# Editing a nanobody against a MarR family regulator

The target was a MarR family transcriptional regulator from Pseudanabaena.

Target sequence: MDTSPTANSSLSSSIGSSIGSSIASSRISHHICANRILDVVPAVMRCIHAEVRQQKSTCLTIPQLRSLDFLKTNAGVSLAELADYLGISSASASTMIERLVQKELVTRTVDPNLKRQVILNLTASGEEHLQQVLQETSDRLADKLEQITLEQILQLINGLGELHQIFMGCGVDPRVVSPIRRISSR

Starting nanobody, numbered sequentially along its chain: EVQLQASGGGLVQAGGSLRLSCAASGSIIGIFEMAWYRQSPGKERELVAKSVYTRITYADSVKGRFTISNDAAKNTVDLQMNSLKPEDTAVYYCNAKQGGFFTGGGTVKEVWGQGTQVTVSS

Structure prediction before any mutation:
Amino acid sequence: MDTSPTANSSLSSSIGSSIGSSIASSRISHHICANRILDVVPAVMRCIHAEVRQQKSTCLTIPQLRSLDFLKTNAGVSLAELADYLGISSASASTMIERLVQKELVTRTVDPNLKRQVILNLTASGEEHLQQVLQETSDRLADKLEQITLEQILQLINGLGELHQIFMGCGVDPRVVSPIRRISSR
Amino acid sequence: EVQLQASGGGLVQAGGSLRLSCAASGSIIGIFEMAWYRQSPGKERELVAKSVYTRITYADSVKGRFTISNDAAKNTVDLQMNSLKPEDTAVYYCNAKQGGFFTGGGTVKEVWGQGTQVTVSS
Repeated sequence: MDTSPTANSSLSSSIGSSIGSSIASSRISHHICANRILDVVPAVMRCIHAEVRQQKSTCLTIPQLRSLDFLKTNAGVSLAELADYLGISSASASTMIERLVQKELVTRTVDPNLKRQVILNLTASGEEHLQQVLQETSDRLADKLEQITLEQILQLINGLGELHQIFMGCGVDPRVVSPIRRISSR
Repeated sequence: EVQLQASGGGLVQAGGSLRLSCAASGSIIGIFEMAWYRQSPGKERELVAKSVYTRITYADSVKGRFTISNDAAKNTVDLQMNSLKPEDTAVYYCNAKQGGFFTGGGTVKEVWGQGTQVTVSS
């Protein structure tokens, strides 16, 4: 969004500034897009989080779902690592994990050979819950998208692809789980 | 978990064509990239083509000869290989990258399919 250029209403400088405006206009377009991202993305995330919270069947909070998602890609995680990831205290993480264990969504085990190291892993039930939440959320987003035409949906998909390309590496913690057996057999 | 099933390899004469297909199944929400890689004997695995939503990238050695296409409804990615050359002989692997939604895409899981042999005779 332009922050209040009055170049169109300038009395004596409008001719000279239009040539300079073509170059400045390119940089202004980047700022307009950046401001649109700042305006829209948080609103979309707020709506998505609201849809997740309305799913009473899971009874999981967003931090709990973030924990399941983190464990899906990071096997054998300590409580301290999870707390650091979530940006919360170890005491808060411990309380939250106990509830996830009680729901059988996470296992908490101790390696007897490593002495007192507590290892957290996602269960099959935890993965299934996560998938169900994502599927229902996707369905509700699709319902909202019925408000626009197919052409607009295709334009939106392309625009989202551009955003993904630009930002996919920002702040990423690259704990990538690779199948070791497949690597060794190739 | 995501599983990738690749098919379509085989033996073909130089100048010929093959179509490889890869189907993703399982917990597929969050897949943002599907790709084809290849590995010739004694060489490292290299990217052939990838698709990130609607954006497609090809290795220079295959541009104009290979075409990648997606079918989001079937969760498949195909590689049409035309004007095949003996140097295209390799094991071809399908690959997918999946982001964690609640991590904001901050965690990425990579999945490999089984290789399929493509052999181009001169």

All structures and binding effects here are model predictions, and experiments might show otherwise.

## 1. Y53F, Q98K and F101L

In the starting binder, Tyr53 of CDR2 lay against target Gly161 and His164, and Gln98 of CDR3 grazed target Lys72. Nearby Phe101 met target Ile48 and Leu134, its backbone hydrogen-bonded to Asp69. The mutant was less likely to bind, by the model, and had no reliable pose. Lost aromatic surface or repulsion from target Lys72 may have contributed.

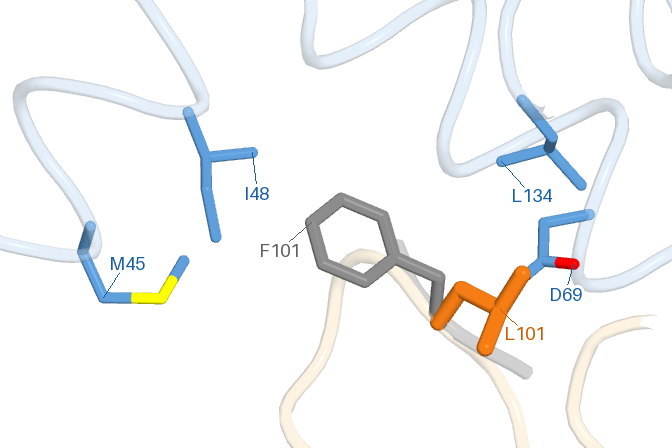
F101L beside target Met45, Ile48, Asp69 and Leu134, with the old side chain gray, the new one orange and target residues blue. Dashes in these pictures mark polar contacts in a single prediction; the description keeps to bonds found in a majority of the models.

## 2. Y53W, G106Y and V108Q

Binder Tyr53 rested on target Gly161 and His164, while CDR3's Gly106 and Val108 only brushed target Val172 and Val177, respectively. This mutant outperformed the starting design in silico and became the incumbent.

Trp53 extended to target Leu160, Tyr106 hydrogen-bonded to the target's Gly171 backbone and met Val172 and Val176, and Gln108 reached target Ile180. The pose shifted, adding hydrogen bonds from binder Ser27 and Thr107 to target Glu127 and Thr73, though binder Phe102 lost some hydrophobic contacts. Broader aromatic coverage plausibly helped, but no edit could be credited alone.

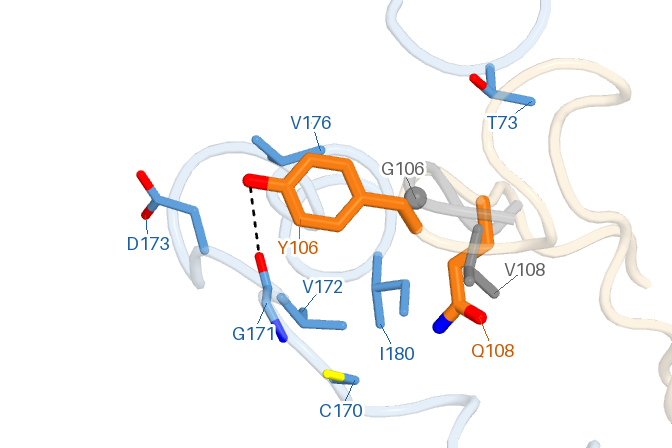
G106Y and V108Q with target Thr73, Gly171, Val172, Val176 and Ile180.

## 3. Q108S

Binder Gln108 leaned on target Ile180. With serine there, predicted binding was about the same, and the incumbent stayed. Ser108 only skimmed target Thr73, while binder Tyr106 gained contact with target Asp173. The Ile180 contact appeared dispensable.

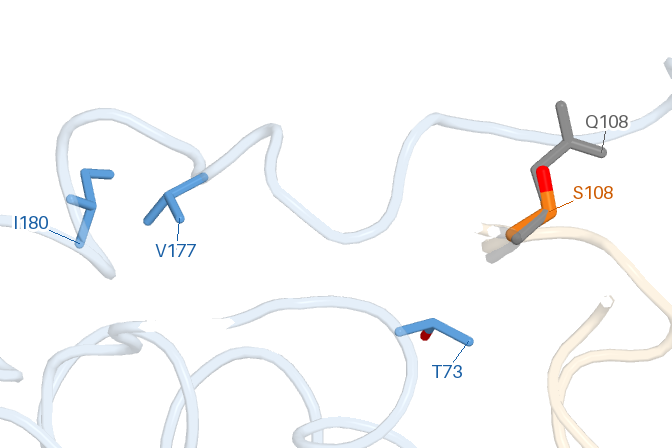
Q108S near target Thr73, Val177 and Ile180.

## 4. V52H, G100H and K109Y

Binder Val52 lightly touched target His164, and Gly100 lightly touched target Asp69 and Thr73. Binder Lys109 hydrogen-bonded to the target's Lys72 backbone and lay along Thr73. The mutant was predicted to bind more weakly than the incumbent.

Even so, His52 hydrogen-bonded to target His164 and Gln165, and His100 to target Thr73 and the Asp69 backbone. Tyr109 moved to target Ile183. Losing the lysine's contacts or the glycine's flexibility may have outweighed the new bonds.

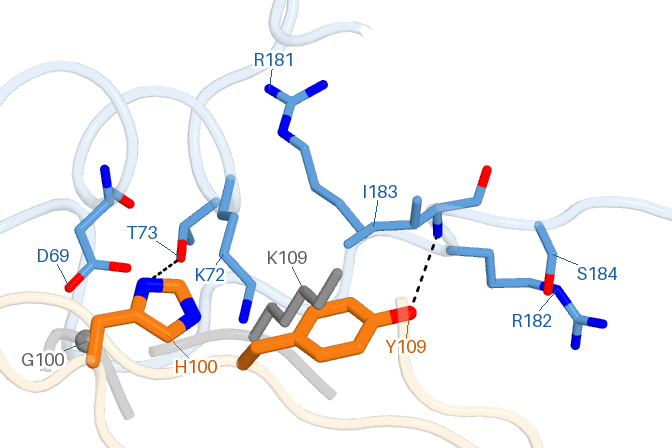
K109Y and G100H with target Asp69, Lys72, Thr73 and Ile183.

## 5. R55I, G99L and F101W

Arg55 of the binder's CDR2 hydrogen-bonded to target Gln165, Gly99 grazed target Thr73, and Phe101 sat against target Ile48 and Leu134. The combination underperformed the incumbent in silico, and the model could not place it with confidence. Isoleucine could not supply arginine's side-chain hydrogen bond, and the extra bulk may have crowded CDR3.

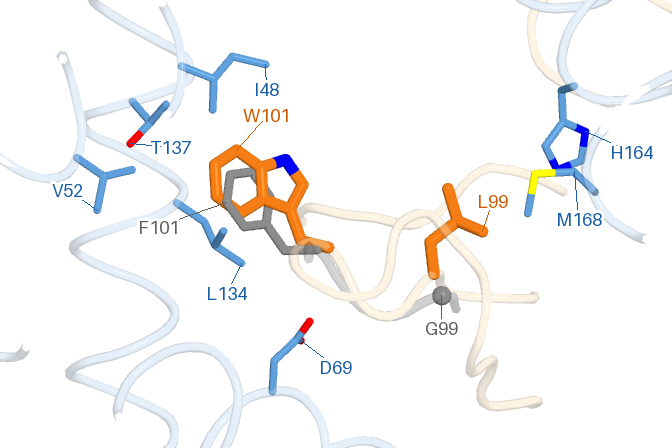
F101W and G99L amid target Ile48, Asp69, Leu134, His164 and Met168.

## 6. G100K

Binder Gly100 made only faint contact with target Asp69 and Thr73. Lysine here left the mutant far less likely to bind, by the model, with no dependable pose. Although the nearby aspartate offered an opposite charge, the loop probably needed glycine's backbone freedom or close approach more.

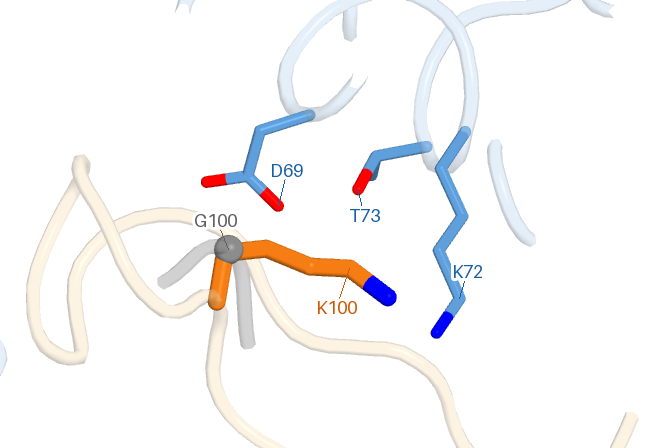
G100K beside target Asp69, Lys72 and Thr73.

## 7. R55T, Q108A and K109E

Binder Arg55 hydrogen-bonded to target Gln165, Gln108 met target Ile180, and Lys109 held the target's Lys72 backbone. Weaker binding was predicted, and no trustworthy pose emerged. The edits removed positive charge near target Glu162 and put negative charge near target Glu127, either of which could have hurt.

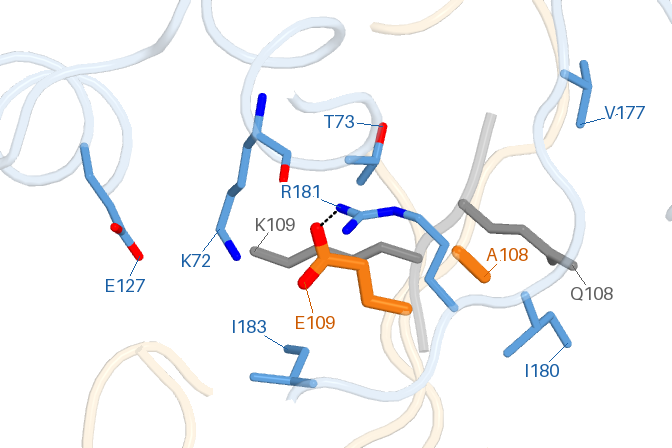
K109E and Q108A near target Lys72, Thr73, Glu127 and Ile180.

## 8. I29R

Ile29, in the binder's CDR1, nestled against target Leu134 and Gln135. The arginine mutant underperformed the incumbent in silico. Arg29 kept the Leu134 contact but lost Gln135, suggesting that a long, charged side chain fitted this helix face less well than a compact hydrophobic one.

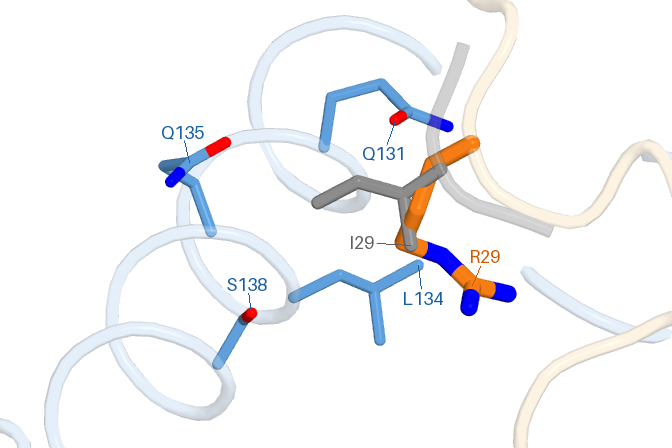
I29R against target Gln131, Leu134, Gln135 and Ser138.

## 9. K109R

Binder Lys109 lay along target Thr73 and hydrogen-bonded to the Lys72 backbone. The mutant was predicted to bind more tightly and became the incumbent.

Arg109 rested against target Lys72 and Thr73 and formed a salt bridge with Glu127, while binder Glu1 no longer held its negative charge close to that glutamate. Arginine's reach and broad guanidinium group probably secured a pairing worth more than the lost backbone bond and the nearness of Lys72's positive charge.

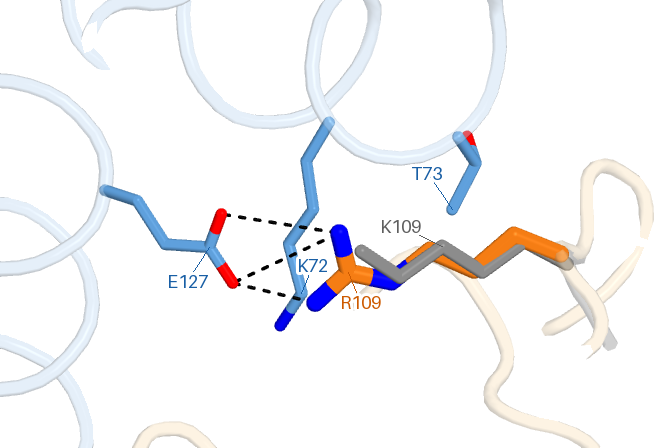
K109R with target Lys72, Thr73 and Glu127.

## 10. Q108V

In the new incumbent, binder Gln108 only brushed target Thr73, Met168, Ile180 and Arg181. Restoring the original valine made binding less likely, by the model. Val108 grazed only Thr73, and binder Thr107 lost contact with target Phe70. Since serine had been tolerated, this loosely engaged position may have preferred a polar residue to a branched hydrophobic one.

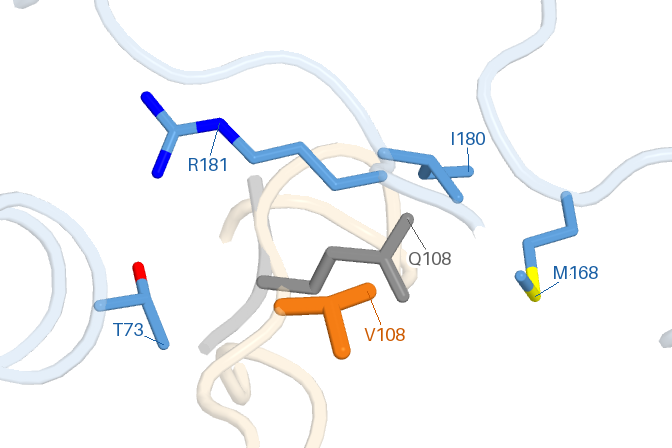
Q108V near target Thr73, Met168, Ile180 and Arg181.

## 11. R55K

Binder Arg55 formed a salt bridge with target Glu162 and a hydrogen bond with Gln165. The lysine mutant performed about as well in silico, and the incumbent was retained. Lys55 still lay against Gln165 but made neither polar bond. Those bonds seemed inessential, perhaps because a long, positive side chain sufficed.

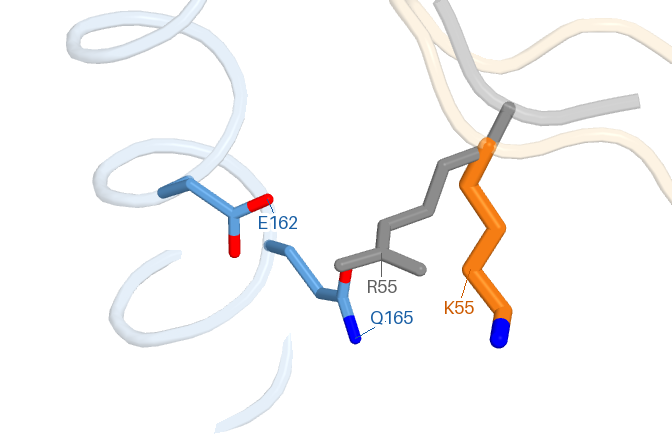
R55K beside target Glu162 and Gln165.

## 12. G100V

Binder Gly100 sat at the margin of target Asp69 and Thr73. With valine, the mutant was predicted to bind far more weakly, and its placement was uncertain. Chemically unlike side chains had now each proved costly here, pointing to a need for glycine itself, possibly to shape the loop ahead of binder Phe101 and Phe102.

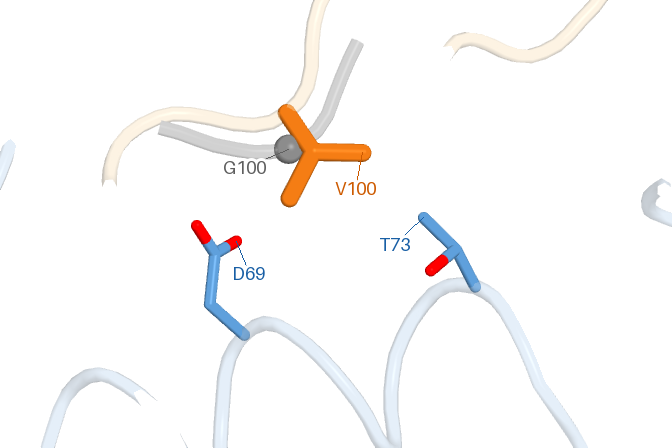
G100V next to target Asp69 and Thr73.

## 13. F32L, R109Y and E110F

Phe32 of the binder's CDR1 covered target His164 and Met168, Arg109 paired with target Glu127, and Glu110 grazed target Arg182. This mutant underperformed the incumbent by a wide margin in silico.

Leu32 retained only His164, Tyr109 retained only Thr73, and Phe110 merely skimmed target Ile180 to Arg182. The pose shifted, and binder Ser27 lost its hydrogen bond to target Glu127. Losing both bonds to that glutamate was a plausible cause, though the edits' effects could not be separated.

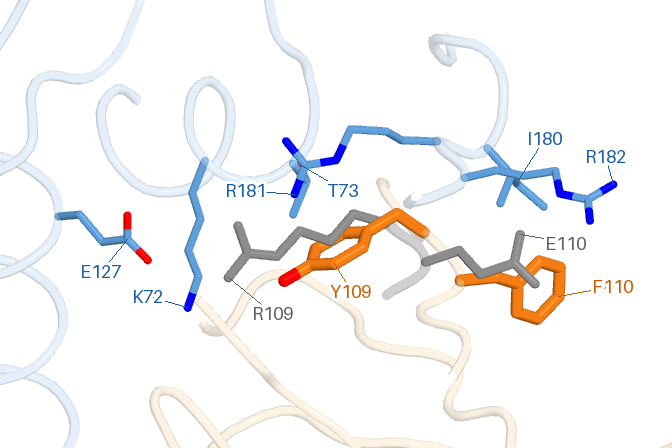
R109Y and E110F with target Lys72, Thr73, Glu127 and Ile180 to Arg182.

## 14. F102W

Phe102 of the binder's CDR3 lay against target Leu65, Arg66 and Asp69, with a backbone hydrogen bond to Asp69. The tryptophan mutant was more likely to bind, by the model, and took over as the incumbent.

Trp102 preserved those contacts, reached target Leu134 and hydrogen-bonded to target His49. Binder Phe101 also gained target Met45, while Tyr106 lost target Val176. The indole probably filled the space between helices more fully, and it offered a hydrogen-bond donor that phenylalanine lacks.

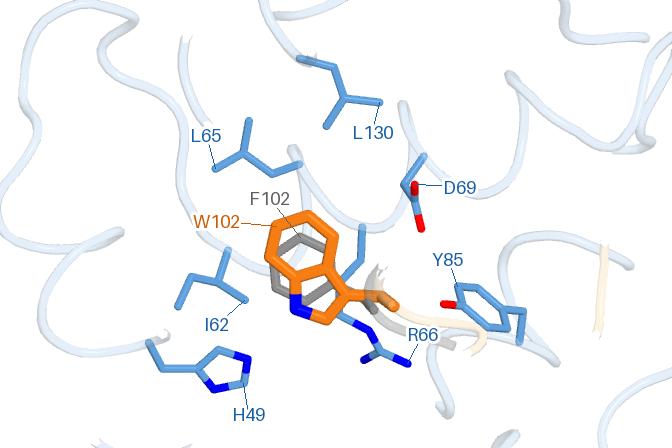
F102W among target His49, Ile62, Leu65, Arg66, Asp69, Tyr85 and Leu130.

## 15. I29W

Binder Ile29 fitted against target Gln131, Leu134 and Gln135. The model predicted weaker binding for the mutant. Trp29 made backbone hydrogen bonds to target Lys72 and Gln131, but its only close nonpolar contact was Leu134. As with arginine, a larger side chain seemed unable to reproduce isoleucine's fit along the helix.

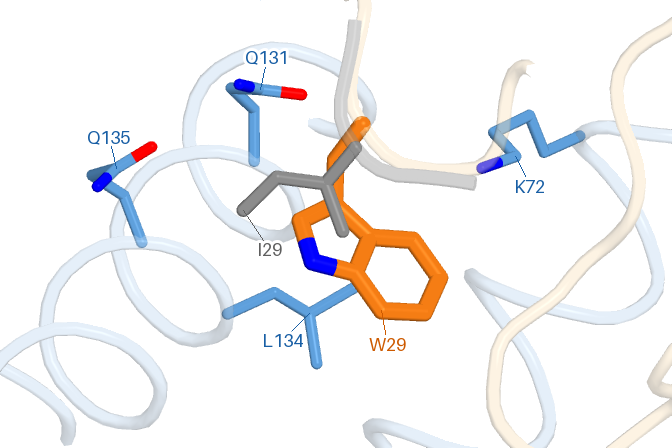
I29W with target Lys72, Gln131, Leu134 and Gln135.

## 16. G26S, S27A and I28L

Binder Gly26 and Ile28 brushed target Gln131, while Ser27 lay against it and hydrogen-bonded to target Glu127. Together the edits made binding less likely, by the model. Ser26 found no lasting partner, Leu28 still only brushed Gln131, and Ala27 faintly touched Gln131 and Gln135. Removing Ser27's hydroxyl may have mattered, but a change in CDR1's shape was also possible.

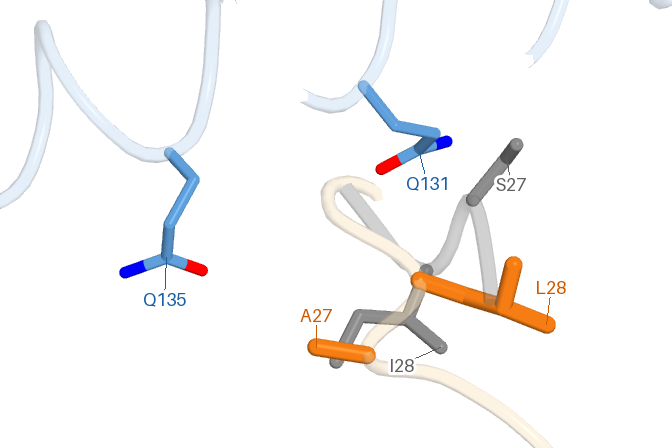
S27A and I28L near target Gln131 and Gln135, with the old binder laid onto the new pose.

## 17. Q108S

Binder Gln108 now only grazed target Thr73. Serine again left predicted binding essentially unchanged, so glutamine stayed. Ser108 made the same light contact. Binder Thr107 gained a hydrogen bond to target Asn74 as Ser27 lost its bond to target Glu127, changes that may have offset each other.

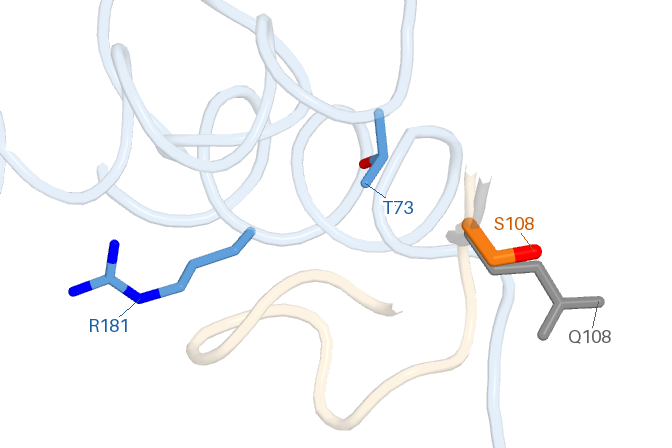
Q108S near target Thr73 and Arg181.

## 18. R55N, G100S and F101N

Binder Arg55 engaged target Glu162 and Gln165, and Gly100 skimmed target Asp69 and Thr73. Binder Phe101 met target Met45, Ile48 and Leu134, with its backbone bonded to Asp69. Much weaker binding was predicted for this mutant.

Ser100 hydrogen-bonded to target Asp69, but Asn55 and Asn101 kept only slight contact with target Gln165 and Met45, respectively. The pose shifted, and binder Trp102 lost its bond to target His49. A small polar residue probably suited the hydrophobic patch poorly, although losing the glycine or the arginine could also have contributed.

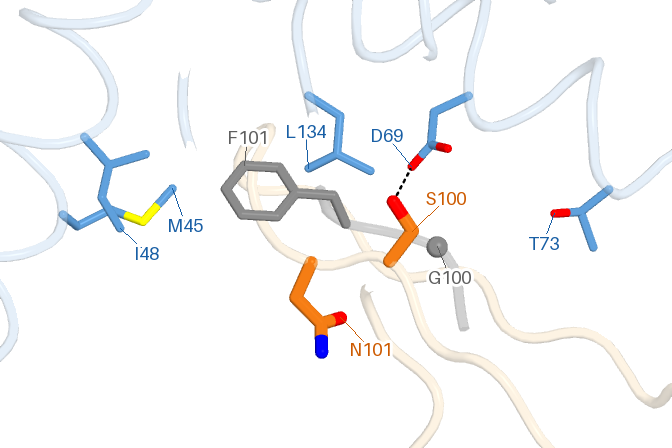
F101N and G100S with target Met45, Ile48, Asp69, Thr73 and Leu134.

## What the target wants from a binder

The best design was mutant 14, carrying Y53W, F102W, G106Y, V108Q and K109R. It was predicted to bind far more tightly than the starting nanobody, with moderate confidence in the modelled interface.

Final sequence: EVQLQASGGGLVQAGGSLRLSCAASGSIIGIFEMAWYRQSPGKERELVAKSVWTRITYADSVKGRFTISNDAAKNTVDLQMNSLKPEDTAVYYCNAKQGGFWTGGYTQREVWGQGTQVTVSS

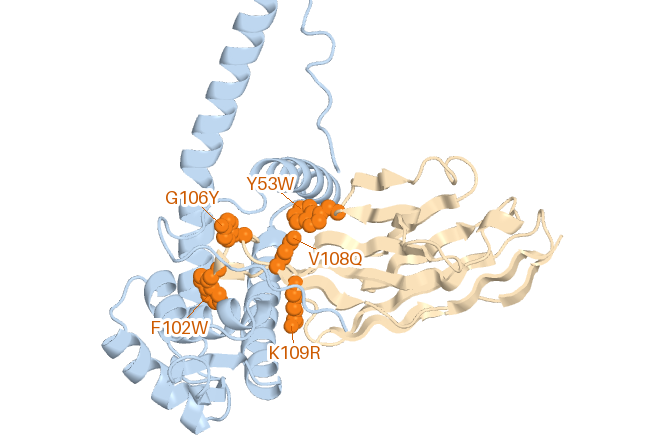
The final complex, with the target pale blue, the binder pale orange and side chains that differ from the start as orange spheres.

The predictions favored an aromatic core in CDR3: binder Phe101 against target Met45, Ile48 and Leu134, and Trp102 reaching target His49, with both backbones bonded to target Asp69. They also favored arginine at binder position 109, paired with target Glu127, which binder Ser27 engaged too. Of these, only Trp102 and Arg109 were supported by single edits.

Binder Phe32 and Trp53 covered the target helix around His164, and Tyr106 and Thr107 ended up against target Pro179, though their individual contributions remained untested. Binder position 55 accepted arginine or lysine near target Glu162 and Gln165, and position 108 accepted glutamine or serine.

The predictions argued against replacing binder Gly100, enlarging Ile29 or putting valine at position 108. Combinations that replaced binder Phe101 or removed the positive charge at 55 or 109 also fared worse, and new hydrogen bonds did not reliably make up for disturbing the existing fit.